Designing a minibinder for a Vibrio TusA family protein

The binder covers a mostly helical patch on a Vibrio sulfurtransferase of the TusA family, where proline, leucine and tyrosine side chains lie among charged ones. All structures and outcomes here are computed, so read every effect on binding as a prediction, not a measurement.

Target sequence: MEPQLLDLREERCPRALLLAKRHVMTLSQDEVAKIYVIEHGSLKDIERYLQSSGYDYQKVAFDDYWSIENIARPCPKV

Starting binder sequence: MHKHVKKLSDKMVDTIAEFYAEEFLLKAGGGVPKSFKEVKRIHRDAAITFQKTGDEEFAAKMAEKNFPSERHKRIARMMMYTMHEVILIL

Co-folded model of the target and the binder:
């Protein structure tokens, strides 16, 4: 399964958050996403959104950017 | 119920309104008897109203009144609630 990559390293608040939200909302149950971001404020915004909306994810630090990995839709529990 | 909403800069509000005006027009798929500039203004006014009142339902209802079609009213409400969610994150 290949992750759906969104590269936001050239984006700033609030556009980075807007694009990230649009991106993850299009995921199907069997898809995962990956997001690259540099701006710390945008990273925090995206994390708050993913957490409040119940998405699973992992955060990975690289030398000059962050990768938000394995973004997956919340499991459909009743 | 009224939510606590931070005051965003005019530039941030403008960017958010533009984004959701674009989303509205894409979902509508045509047949909207308003220009992009008018649709953006509707979203901007709703965002400002939400910031001032914290009342999602009131701001959403104000926005949907601008659209005569029930289909467009439903899309407008969807855009408002999604936009308010972003505003609360920021």
């Amino acid at each position: 399964m290949e992750p759906q990559l969104l590269d936001l390293r050239e984006e700033r608040c609030p556009r980075a958050l807007l694009l990230a939200k649009r991106h993850v909302m299009t995921l199907s149950q069997d898809e995962v996403a990956k997001i690259y971001v540099i701006e710390h404020g945008s990273l925090k915004d995206i994390e708050r959104y993913l957490q409040s909306s119940g998405y699973d994810y992992q955060k990975v630090a690289f030398d000059d950017y962050w990768s938000i990995e394995n973004i997956a839709r919340p499991c459909p529990k009743v | 119920m009224h939510k606590h909403v931070k005051k965003l800069s005019d530039k941030m509000v403008d960017t958010i309104a533009e984004f959701y005006a674009e989303e509205f027009l894409l979902k509508a798929g045509g047949g909207v008897p308003k220009s992009f500039k008018e649709v953006k203004r509707i979203h901007r006014d709703a965002a400002i109203t939400f910031q001032k009142t914290g009342d999602e339902e009131f701001a959403a209802k104000m926005a949907e009144k601008n659209f005569p079609s029930e289909r467009h009213k439903r899309i407008a409400r969807m855009m408002m609630y999604t936009m308010h969610e972003v505003i609360l994150i920021l």

The 90-residue binder meets this patch with its first and fourth helices and its final residue. Each round mutates the current lead, initially the starting design, and is compared with it.

What happens with E23V in round one? The binder's E23, in helix 1, forms a salt bridge with target R22. The variant scores far below the current lead and has no reliable modelled pose. Valine cannot pair with arginine, so the lost charge is a likely cause.

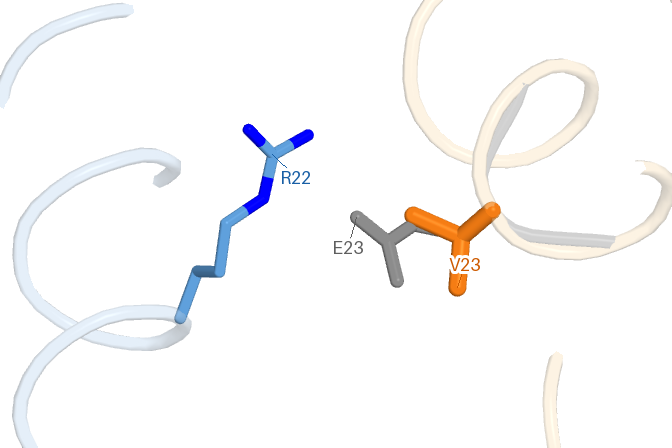
E23V overlaid on the earlier pose near target R22, with the old side chain gray, the new one orange and target residues blue. Each close-up shows one of several predicted models, with close polar atoms joined by dashes; the text follows the consensus of the predictions, so the two can differ.

How does F19N/T82D fare? Binder F19, in helix 1, rests against target L18 and R22, while T82, in helix 4, grazes target K21. The pair scores far below the lead, with its placement uncertain. Asparagine offers little nonpolar surface, but either mutation could be responsible.

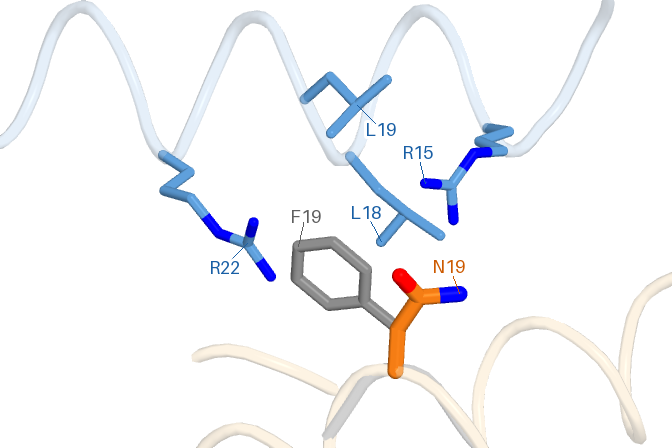
F19N overlaid on the earlier pose, near target R15, L18, L19 and R22.

What about F19Y/E85A? Alongside F19's contacts with target L18 and R22, the binder's E85 in helix 4 makes a salt bridge to target K21. This design also lands far below the lead, without a dependable pose. It adds a hydroxyl and removes a charge pair, and this round cannot separate the two.

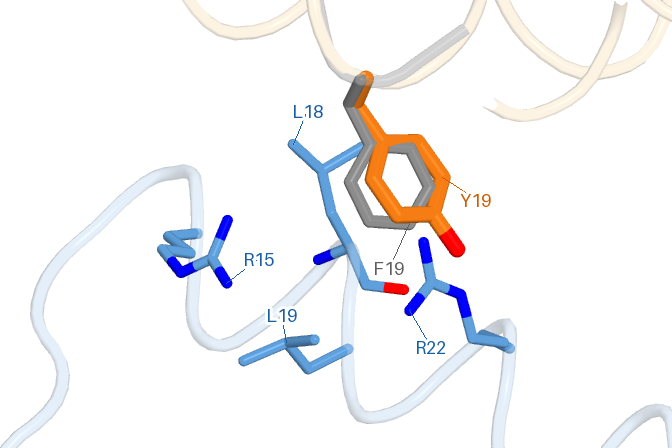
F19Y overlaid on the earlier pose, beside target R15, L18, L19 and R22.

Where does F19I/I89V land? Like F19, binder I89 is a nonpolar contact. From helix 4 it lies against target L17, D45, R48 and Y49, and its backbone hydrogen-bonds to R48. The result is far below the lead, and the model cannot place it with confidence. Both replacements are smaller, so grease alone may not suffice without the shape to match.

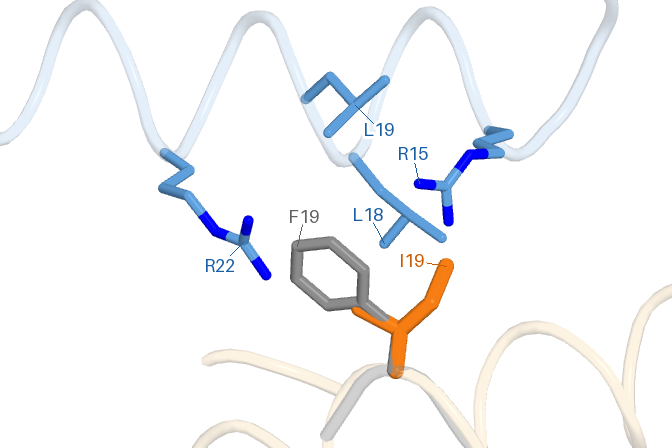
F19I overlaid on the earlier pose, facing target R15, L18, L19 and R22.

What does I89S do? It replaces the isoleucine lying among target L17, D45, R48 and Y49, and scores far below the lead. Serine keeps the backbone hydrogen bond to R48 but none of the packing, and binder V86 loses touch with target K21. The side chain's nonpolar bulk seems to matter.

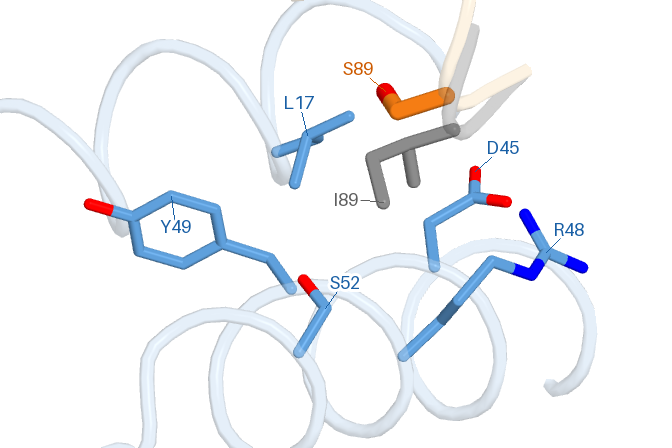
I89S with target L17, D45, R48, Y49 and S52.

And F19Q? This changes only the ring that meets target L18 and R22. The design falls far below the lead, with no trustworthy pose. Flexible, polar glutamine is probably a poor substitute for a flat face against leucine and the stem of arginine.

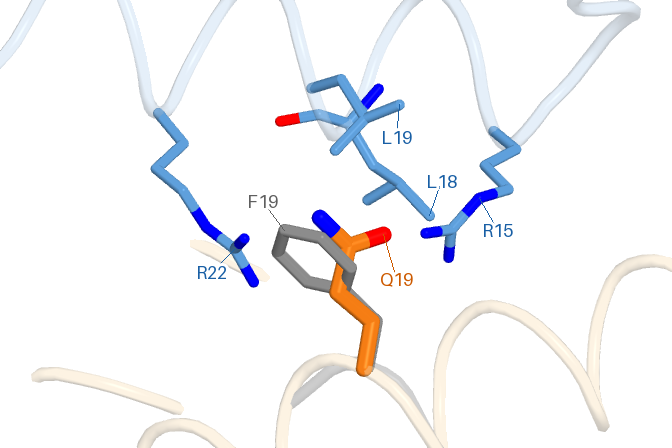
F19Q overlaid on the earlier pose, near target R15, L18, L19 and R22.

How does F19L/I89M compare? The old residues cover target L18 and R22, and the site around target L17 and Y49, respectively. Together the mutations score far below the lead and leave the pose unresolved. Both stay hydrophobic, which again suggests that shape counts, though neither can be singled out.

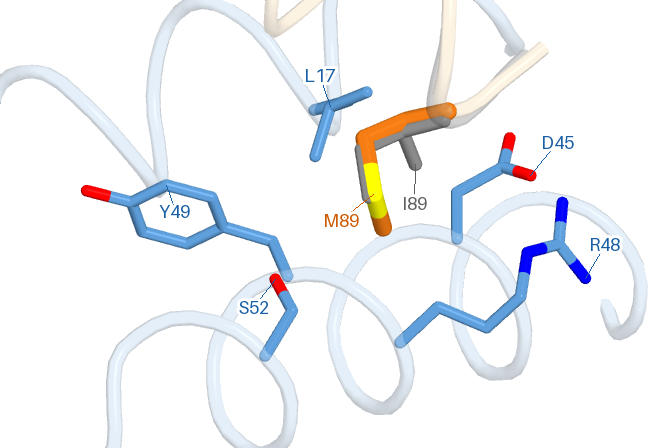
I89M overlaid on the earlier pose, among target L17, D45, R48, Y49 and S52.

What comes of M79A? Binder M79 sits in helix 4 with no lasting target contact. The variant scores below the lead. Alanine makes no lasting contact either, so the interface does not explain the drop; the methionine might support the binder's own fold.

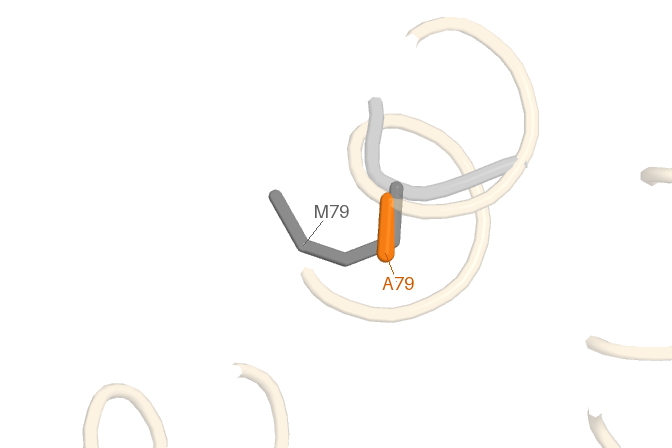
M79A, with no target residue close enough to draw.

What about I89M alone? The isoleucine touches target L17, D45, R48 and Y49, and replacing it puts the design below the lead. Methionine keeps the backbone bond and three of those neighbors but loses D45, so an unbranched chain may fit less snugly. The milder drop suggests that F19L contributed in round seven.

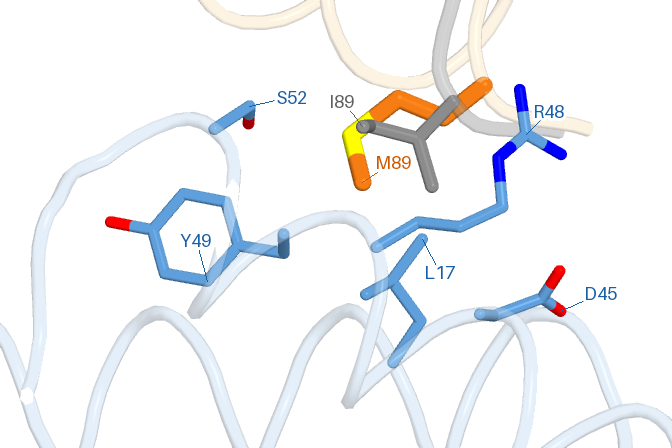
I89M with target L17, D45, R48, Y49 and S52.

How does T15M/F19Y turn out? In helix 1, binder T15 leans on target P14, one turn from F19's contact with target L18 and R22. The pair scores far below the lead, with no settled pose. Two larger side chains could crowd this face, but their separate effects are unknown here.

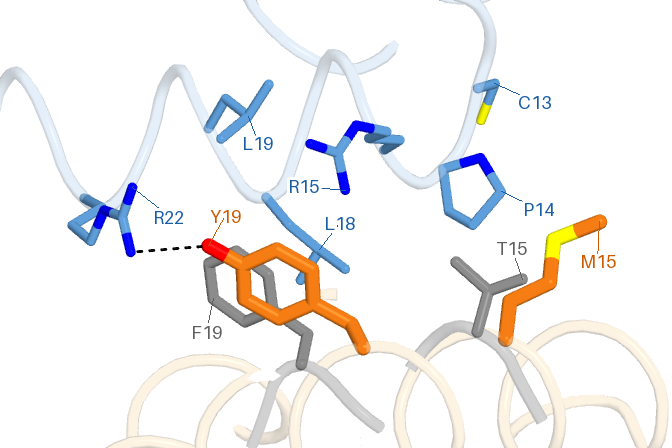
T15M/F19Y with target C13, P14, R15, L18, L19 and R22.

What follows from F19D? Aspartate takes the place of the ring against target L18 and R22. It scores far below the lead and cannot be placed reliably. Any attraction to the nearby arginine apparently fails to make up for the lost nonpolar surface.

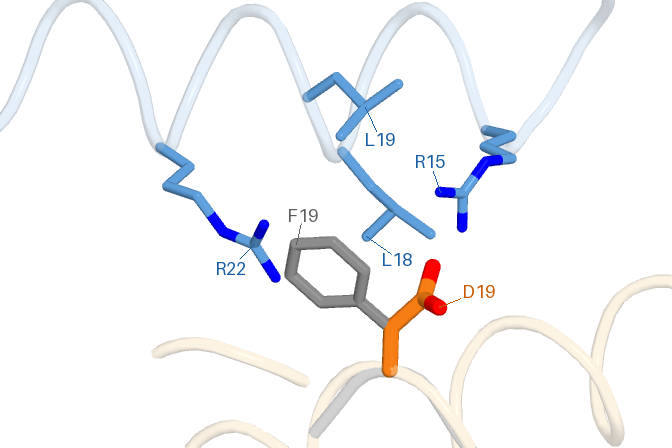
F19D overlaid on the earlier pose, near target R15, L18, L19 and R22.

What is the effect of K11R/L26R? Neither of these helix 1 residues has a steady contact with the target. The variant scores above the current lead and replaces it, carrying both mutations forward. Binder R11 now brushes target C13, while R26 has no lasting partner. So faint a contact hardly explains the gain, and neither mutation can claim it alone.

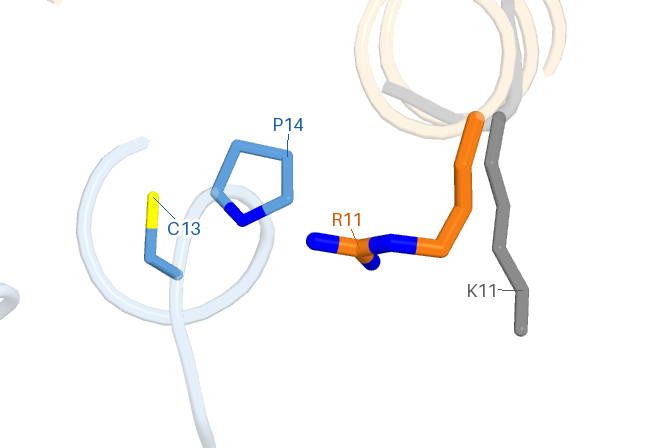
K11R with target C13 and P14.

How does F19Y do by itself on this lead? The phenylalanine still lies against target L18 and R22. The tyrosine version scores far below the lead, with an uncertain pose. One added hydroxyl is enough, perhaps because it lacks room or a hydrogen-bond partner, and it could account for rounds three and ten as well.

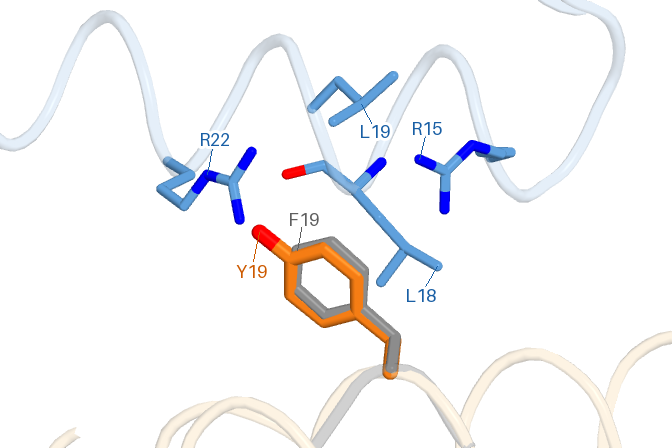
F19Y overlaid on the earlier pose, beside target R15, L18, L19 and R22.

What happens with R11E? Binder R11 only skims target C13. The charge reversal scores about level with the lead, which keeps R11. Glutamate has no steady target contact, suggesting that neither the touch on C13 nor a positive charge here matters much. That hints at L26R behind the earlier gain, without establishing it.

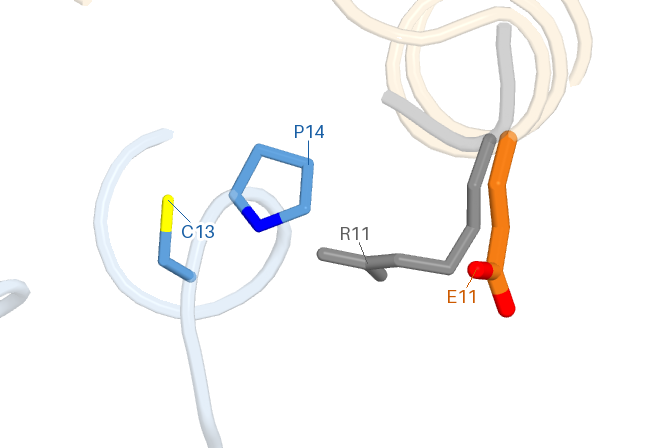
R11E with target C13 and P14.

Where does E22R/E70P leave the design? Binder E22, in helix 1, and E70, in helix 4, make no sustained target contact. The pair ends far below the lead, with no reliable pose. Contacts offer no explanation, although proline can disrupt a helix and a new arginine might be repelled by this basic stretch of the target.

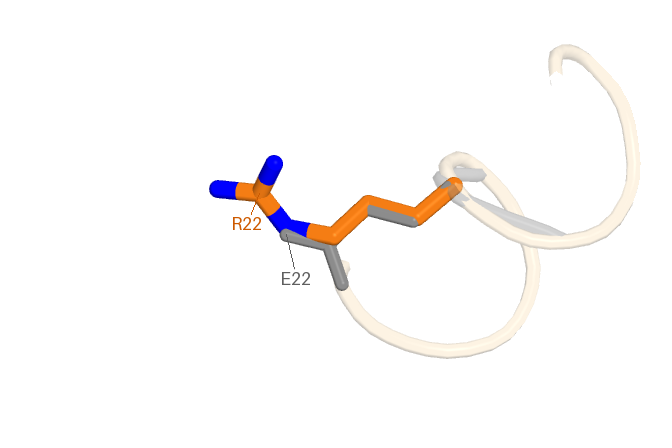
E22R overlaid on the earlier pose, with no target residue close enough to draw.

What does T82G bring? In the current lead, binder T82 hydrogen-bonds to target K21. The variant scores above the lead and takes its place. G82 bonds to K21 through its backbone, and binder Y20 gains a hydrogen bond to the same lysine. Binder E85 and V86 stop packing against K21, though the E85 salt bridge remains. E85 now also meets target Y49, and binder L90 reaches target D45. Removing the side chain may give the lysine room to settle among polar partners.

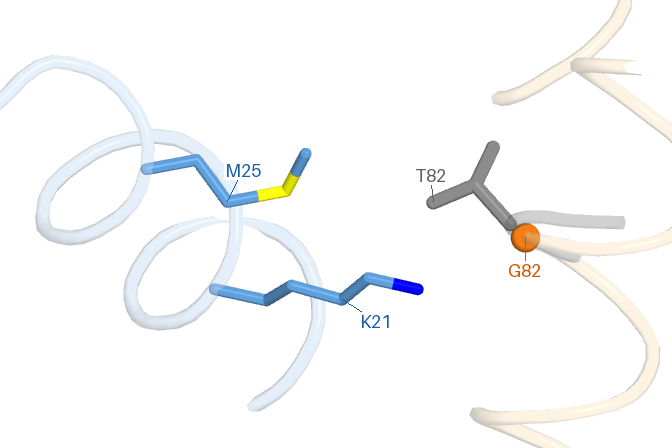
T82G with target K21 and M25.

Which design is best overall? The one carrying K11R/L26R/T82G scores far above the start and has a confidently predicted interface.

Final binder sequence: MHKHVKKLSDRMVDTIAEFYAEEFLRKAGGGVPKSFKEVKRIHRDAAITFQKTGDEEFAAKMAEKNFPSERHKRIARMMMYGMHEVILIL

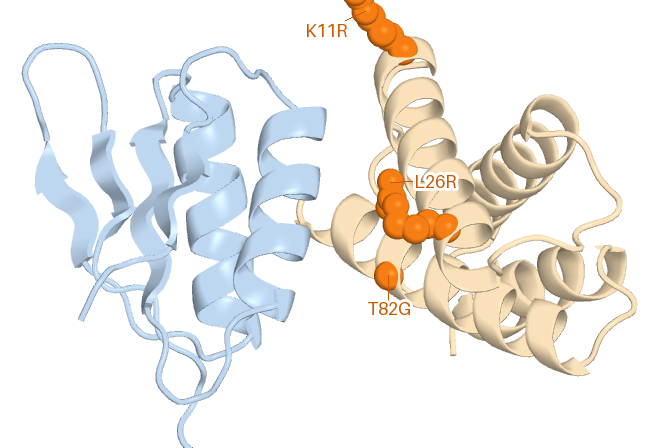
The final complex, with the target pale blue, the binder pale orange and the side chains that differ from the start as orange spheres.

What does this target want from a binder? The predictions favor a closely fitted nonpolar center. Phenylalanine at binder position 19 covers target L18 and R22, and every variant replacing it scores far below its lead, even with tyrosine. Isoleucine suits position 89, against target L17, D45, R48 and Y49, where methionine costs something and serine much more. Binder M12, T15, I16 and L90 surround target P14, and Y20 and V86 cover target L18, though none of these is tested alone.

Around that center, the predictions favor partners for the target's positive charges: binder E23 for target R22, and binder E85, Y20 and the backbone of a glycine at 82 for target K21. Position 11 accepts either charge. They argue against replacing F19 or I89, removing the acid at 23, trimming M79 to alanine or combining E22R with E70P, since even residues without steady target contacts can affect predicted binding.